User: An arginine on a helix of Thf1, a protein from Gloeobacterales, pairs with an aspartate of this nanobody.

The target is: MTSKRTVSDSKRAFFAAYPRPVNSIYRRVIDELLVEVHLLITNQDFRHDPLFATGLLTAYQALMEGYTPVEQRDAILRALCTALELSYEQLHTDAAQWRAIAAELPAQEVLEVMAGKREAGDGRLKAMGDTLAGIANAERFKYSRLFSLGLANILEQAGRAAAMSEKDRLERLQQICTYLKLDYNRVKRDLDFFHSVLERIKRSKEVVDELSQTERRKREERAVSQPG

The starting nanobody is: DVQLVESGGGLVQAGGSLRLSCAASGFTVISYDMYWGRQAPGKGREWVSGIMASYSFPAYASSVKGRFTISRDNAKNTLYLQMNNLKPEDTALYYCARLSPDPSDGNYWGQGTQVTVSS

In silico complex, binder last:
Amino acid sequence: MTSKRTVSDSKRAFFAAYPRPVNSIYRRVIDELLVEVHLLITNQDFRHDPLFATGLLTAYQALMEGYTPVEQRDAILRALCTALELSYEQLHTDAAQWRAIAAELPAQEVLEVMAGKREAGDGRLKAMGDTLAGIANAERFKYSRLFSLGLANILEQAGRAAAMSEKDRLERLQQICTYLKLDYNRVKRDLDFFHSVLERIKRSKEVVDELSQTERRKREERAVSQPG
Amino acid sequence: DVQLVESGGGLVQAGGSLRLSCAASGFTVISYDMYWGRQAPGKGREWVSGIMASYSFPAYASSVKGRFTISRDNAKNTLYLQMNNLKPEDTALYYCARLSPDPSDGNYWGQGTQVTVSS
Repeated sequence: MTSKRTVSDSKRAFFAAYPRPVNSIYRRVIDELLVEVHLLITNQDFRHDPLFATGLLTAYQALMEGYTPVEQRDAILRALCTALELSYEQLHTDAAQWRAIAAELPAQEVLEVMAGKREAGDGRLKAMGDTLAGIANAERFKYSRLFSLGLANILEQAGRAAAMSEKDRLERLQQICTYLKLDYNRVKRDLDFFHSVLERIKRSKEVVDELSQTERRKREERAVSQPG
Repeated sequence: DVQLVESGGGLVQAGGSLRLSCAASGFTVISYDMYWGRQAPGKGREWVSGIMASYSFPAYASSVKGRFTISRDNAKNTLYLQMNNLKPEDTALYYCARLSPDPSDGNYWGQGTQVTVSS
């Protein structure tokens, strides 16, 4: 039954969960994210993991940074999760836990576990390592740019704690990709492309804000020149 | 300077309640991912509950869901953890943390406040 869910079904479910207008700058962005996630999670090889969860939240946070009113950012995310049959709570819990591991535990140990160069003995670091080993050994792992965004976010947190340069982070990303049997060039391109999407959204918002300010300034100038 | 100062810890009987506060200075709590963590004697650090930057929806570790409530007061720039139905296994040093979405910015932790739950 769930294997027959279509993109149209997901779009309908989103509208039902969020029956309000979406800001025009972000309407296409939200639609494209919904379609992207739908196609990913309905793939037979897709499996939920904390890097997918972190990647989805990282993507959403970045894409929606300029969205106003701010309280609608959460409402739209909840509606997306409902439409896609994803657990809003699990996404946040997974992302928060993995980000905390990267930020709190000894950075060198985290980085070595991510690169498959350390076998953690216990606790949260062992759980992270086991998850990554499962991905590295998966017969059919469904790669996505959301996975790569999650991977990059966790690496960034650990690299910040270790005071790594951008160059060092990219070298470590390549080692991690080798361990996980991912194509580094594809991962790097997906991350770069996502950054360019963010720049386009930023430019679009700046243009709209400038037009709005110009219209307000023209009204204010007319008001000043026509004292009532 | 960024500073996080926890308070409200203490000794409490099992089944009791405590409310922890994390007073933040040098930044606004709404602008950062904030969370409570804890470290029990003989155990590693455990993430307890968090709130993502600019969102109001809290997340909880399974061990505390239904018993603990995270909140923040943006006007007072303070993060809270209401802990109900406390159990001896909740005994730990509780600390708050700030994670920055900006890679050029730092992450910060408070020194923590001790919670001891007696049976």

How should I read its variants?

Reply: Each step is compared with the parent, the best design so far. All structures and binding effects are predictions, so experiments might show otherwise.

User: Binder Tyr55, in CDR2, rests against target Tyr60, Arg73 and Asp74. Will the target be bound less tightly after Tyr55Ser?

Reply: No, far more tightly, the predictions say. Serine hydrogen-bonds to target Tyr88 and His92, suggesting that a small polar group fits here better than a ring. This variant becomes the parent.

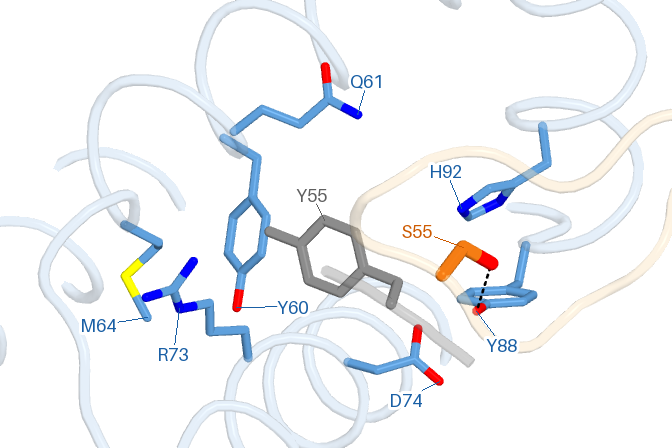
Tyr55Ser is shown with the old side chain gray, the new one orange, and target residues including Asp74, Tyr88 and His92 blue. Here and below, any dashes link polar atoms that lie close in one sampled model; only those that persist from model to model count as bonds in the text.

User: Ser55Trp + Pro103Trp replaces that serine and a CDR3 proline touching target Glu156. Is it better, worse or the same for binding?

Reply: Much worse, as modelled. No reliable bound arrangement emerges. Crowding at binder position 55 is plausible, but either substitution could be responsible.

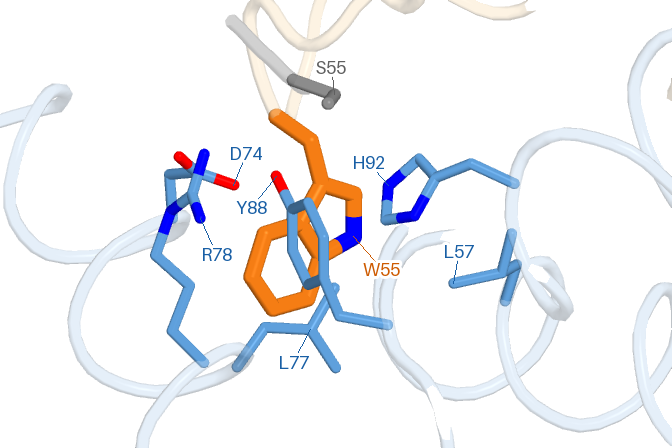
Ser55Trp is overlaid on the parent's pose near target Asp74, Tyr88 and His92.

User: Ser54 in CDR2 only grazes target Asp74. Weaker or stronger: the binder with Ser54Gly?

Reply: Neither, with predicted binding about the same. Glycine also just brushes Asp74, so this side chain seems to add little. The parent keeps serine.

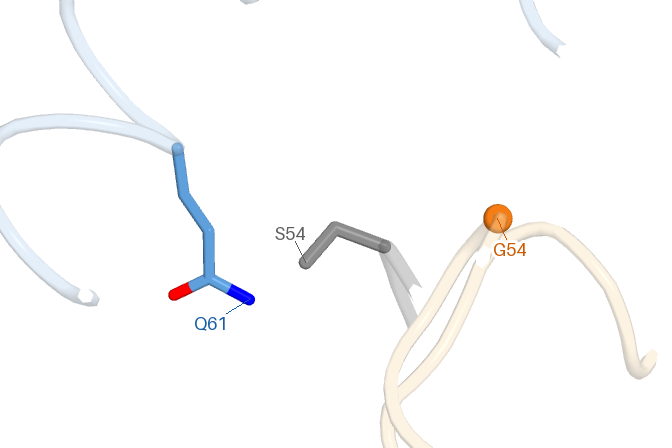
Ser54Gly is shown with target Gln61.

User: Asp33 in CDR1 forms the salt bridge with that helical arginine, target Arg99. Would Asp33Thr + Ser54Asn lose grip?

Reply: Yes, its computed grip loosens greatly, and its placement becomes uncertain. Losing the charge pair is a likely cause, though the asparagine may contribute.

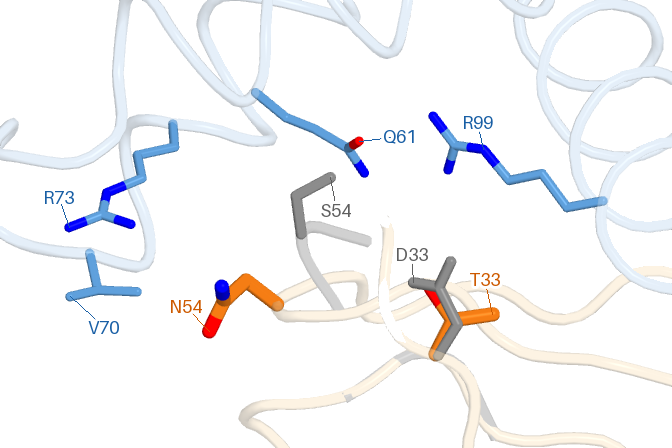
Asp33Thr + Ser54Asn is overlaid on the parent's pose beside target Gln61, Val70, Arg73 and Arg99.

User: Tyr35 in CDR1 lies against target Ala100 and Glu104, hydrogen-bonding to the latter. Will binding be less tight after Tyr35Val?

Reply: Yes, far less tight in the prediction, with no convincing docked position. Valine has no hydroxyl and is probably too short to reach that helix.

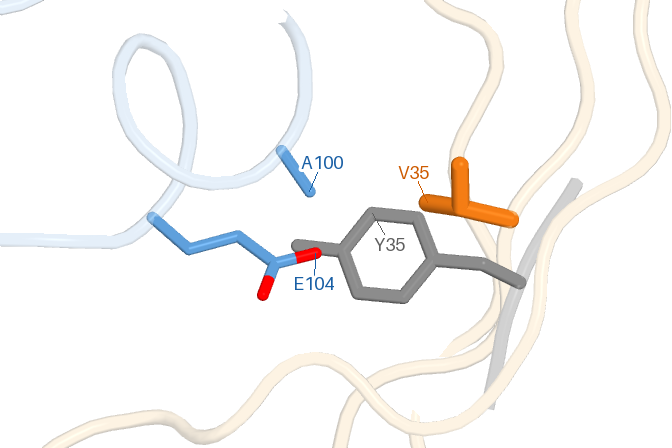
Tyr35Val is shown facing target Ala100 and Glu104.

User: Asp102 in CDR3 makes a backbone hydrogen bond to target Arg160. Is Asp102Arg better, worse or the same as the parent?

Reply: Better for predicted binding, so it is carried forward. The backbone bond stays, and arginine adds a salt bridge to Glu65 on a target loop. A positive charge presumably suits that acidic neighbor.

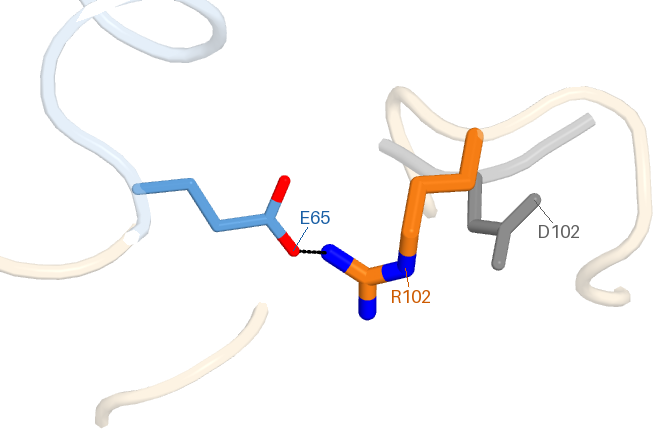
Asp102Arg is shown beside target Glu65.

User: Asn107 in CDR3 hydrogen-bonds to target Gln157 and Arg160, while binder Tyr35 still holds target Glu104. Weaker or stronger with Tyr35His + Asn107Gln?

Reply: Much weaker, by prediction, and no dependable complex emerges. Both substitutions keep polar groups but change their reach, which may misalign hydrogen bonds. Their effects cannot be separated.

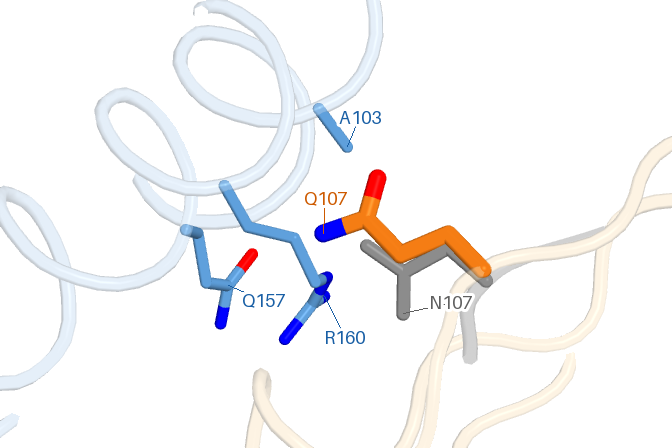
Asn107Gln is shown with target Ala103, Gln157 and Arg160.

User: Leu99 in CDR3 nestles against target Arg99 and Ala103. Would Leu99Asn lose grip?

Reply: Yes, its modelled grip loosens sharply. Asparagine scarcely reaches target Ala103 and Gln157, and binder Ala59, Tyr95 and Trp109 each lose some packing. Leucine's nonpolar bulk probably helps seat this face in a way a polar amide cannot.

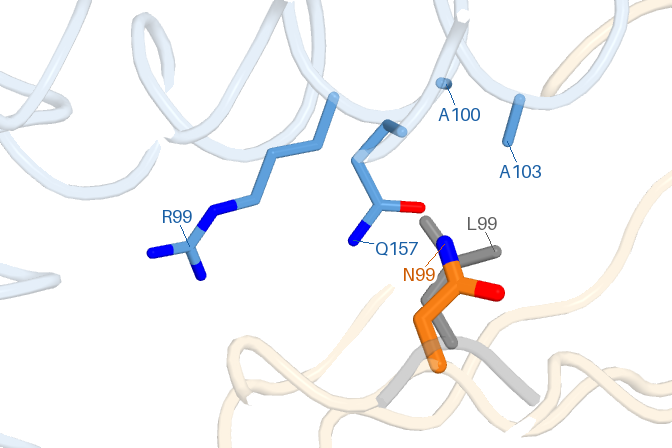
Leu99Asn is shown among target Arg99, Ala100, Ala103 and Gln157.

User: Tyr35Arg + Ala59Pro changes the tyrosine on target Ala100 and Glu104, plus a CDR2 alanine touching target Thr93. Will the target be bound less tightly?

Reply: Yes, it is expected to be bound far less tightly. Arginine forms a salt bridge with Glu104 but lacks the ring's packing, and binder Tyr95 loses its hydrogen bond to that glutamate. Proline touches target Thr93 and Ala96. A charge pair may be a poor trade for tyrosine's fit, though proline could share the blame.

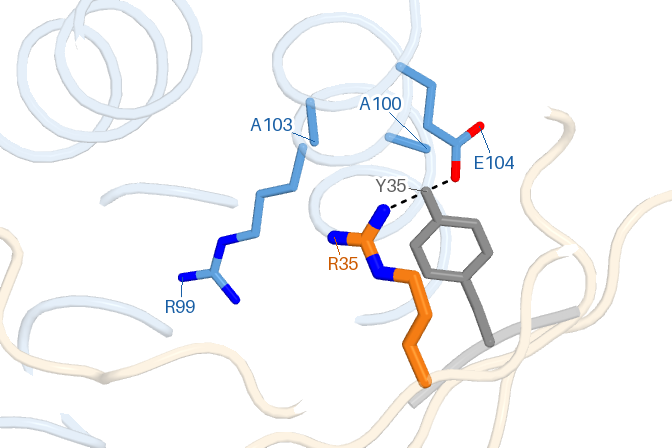
Tyr35Arg is shown near target Ala100 and Glu104.

User: Pro101 in CDR3 only skims target Gln61, Asn153 and Arg160. Is Pro101Ile better, worse or the same?

Reply: Better in computed binding, and it joins the parent. Isoleucine settles against target Gln61 and Ala62, its branched nonpolar side chain apparently covering helix surface that proline leaves open.

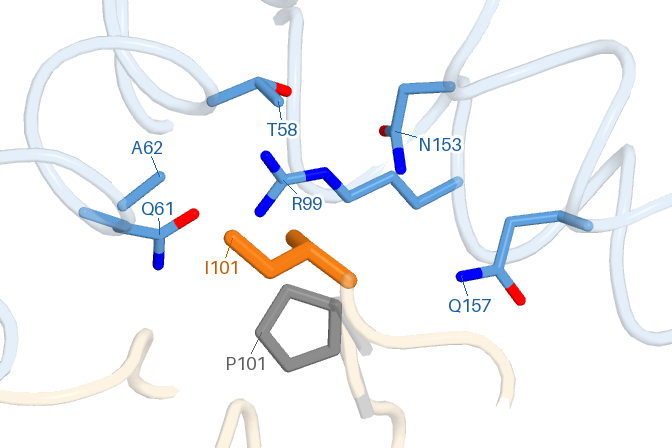
Pro101Ile is shown with target residues including Gln61, Ala62 and Asn153.

User: Met52 in CDR2 contacts target Leu57, His92, Ala95 and Arg99, while Asp105 in CDR3 now has no steady partner. Weaker or stronger with Met52Leu + Asp105Glu?

Reply: Stronger, as predicted, and both are kept. Leucine sits against target His92 and Ala96, and glutamate makes a backbone hydrogen bond to target Arg160, although binder Pro103 loses contact with target Glu156. A snugger nonpolar fit or a better placed loop could explain it, but neither substitution can be credited alone.

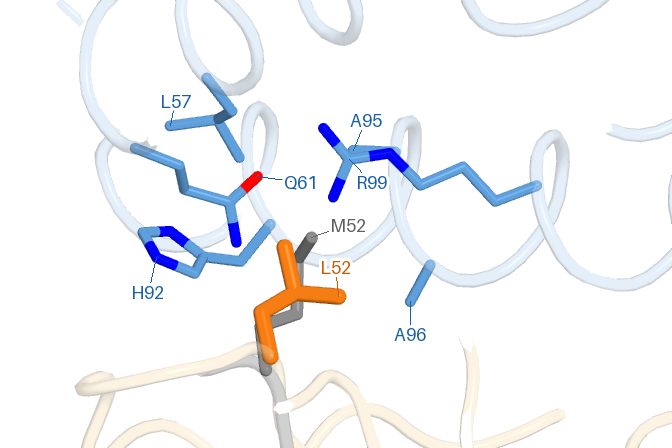
Met52Leu is shown near target Leu57, His92, Ala95 and Ala96.

User: Binder Asn107 still hydrogen-bonds to target Gln157 and Arg160. If Asn107Tyr were made, would it lose grip?

Reply: Yes, its predicted grip is far looser. The ring leans on target Ala103 and Arg160, but both hydrogen bonds vanish, and binder Tyr35 and Trp109 lose packing. The space seems to suit a compact amide.

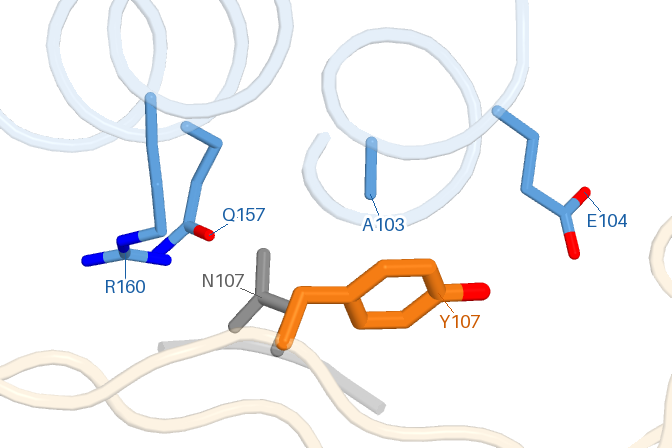
Asn107Tyr is shown among target Ala103, Glu104, Gln157 and Arg160.

User: Ser100 in CDR3 makes backbone hydrogen bonds to target Gln157 and Arg160. Will binding be less tight after Ser100Thr?

Reply: No, about equally tight in the model. Both bonds persist, probably because they depend little on the side chain. The parent stays unchanged.

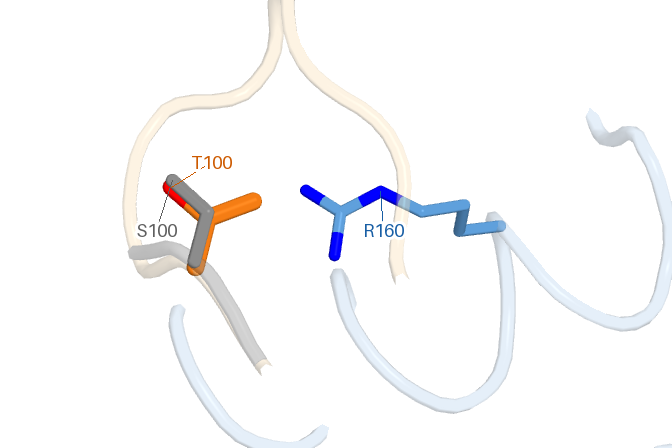
Ser100Thr is shown beside target Arg160.

User: Binder Ser55 hydrogen-bonds to target Tyr88 and His92. Is Ser55Asp better, worse or the same?

Reply: Far worse for predicted binding. Aspartate keeps the His92 bond but loses Tyr88 and presses against target Asp74. Repulsion between the acids likely shifts the loop, since binder Ser54 leaves target Arg73 and binder Ser56 loses hydrogen bonds to target Asp74 and Arg78.

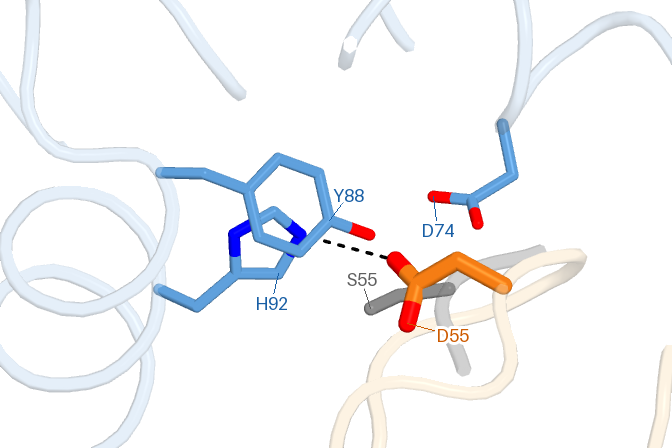
Ser55Asp is shown with target Asp74, Tyr88 and His92.

User: Binder Asp33 pairs with target Arg99 and hydrogen-bonds to target Gln61. Would Asp33Val lose grip?

Reply: Yes, its grip is expected to loosen greatly. Valine hardly meets either partner, and binder Tyr35, Ala59 and Trp109 lose some packing. As a lone substitution, it suggests that the aspartate anchors the interface.

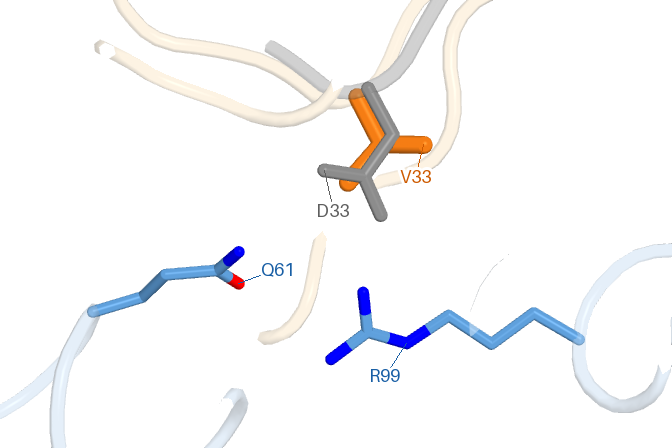
Asp33Val is shown facing target Gln61 and Arg99.

User: Which design comes out best, and what does this target want from a binder?

Reply: The best carries Met52Leu + Tyr55Ser + Pro101Ile + Asp102Arg + Asp105Glu. It is predicted to bind far better than the start, with a confidently modelled interface.

Its sequence is: DVQLVESGGGLVQAGGSLRLSCAASGFTVISYDMYWGRQAPGKGREWVSGILASSSFPAYASSVKGRFTISRDNAKNTLYLQMNNLKPEDTALYYCARLSIRPSEGNYWGQGTQVTVSS

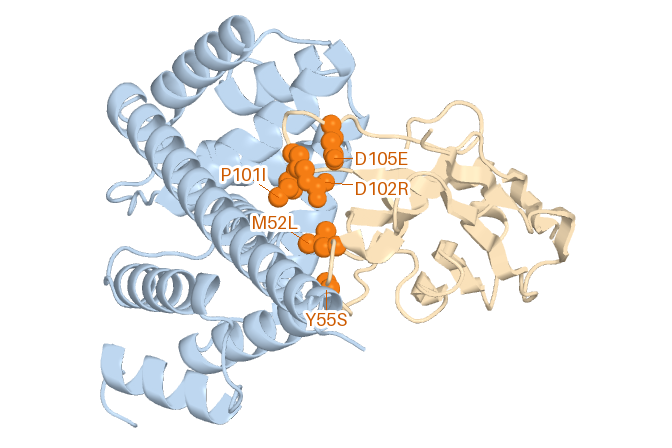
The whole complex shows the target pale blue, the binder pale orange, and side chains differing from the start as orange spheres.

The predictions favor an acid at binder position 33 for target Arg99, tyrosine at 35 for target Ala100 and Glu104, nonpolar leucine at 99 for target Arg99 and Ala103, and a compact amide at 107 for target Gln157 and Arg160. Framework Arg45, Trp47, Tyr95 and Trp109 also contact the target, though no step varies them.

Around that core, they favor a small neutral hydroxyl at binder position 55, a branched nonpolar side chain at 101, a positive charge at 102 facing target Glu65, and Leu52 together with Glu105. Binder positions 54 and 100 tolerate glycine and threonine, respectively. The predictions disfavor bulk or negative charge at 55, a large ring at 107, and giving up the salt bridge at 33 or the packing at 35 and 99.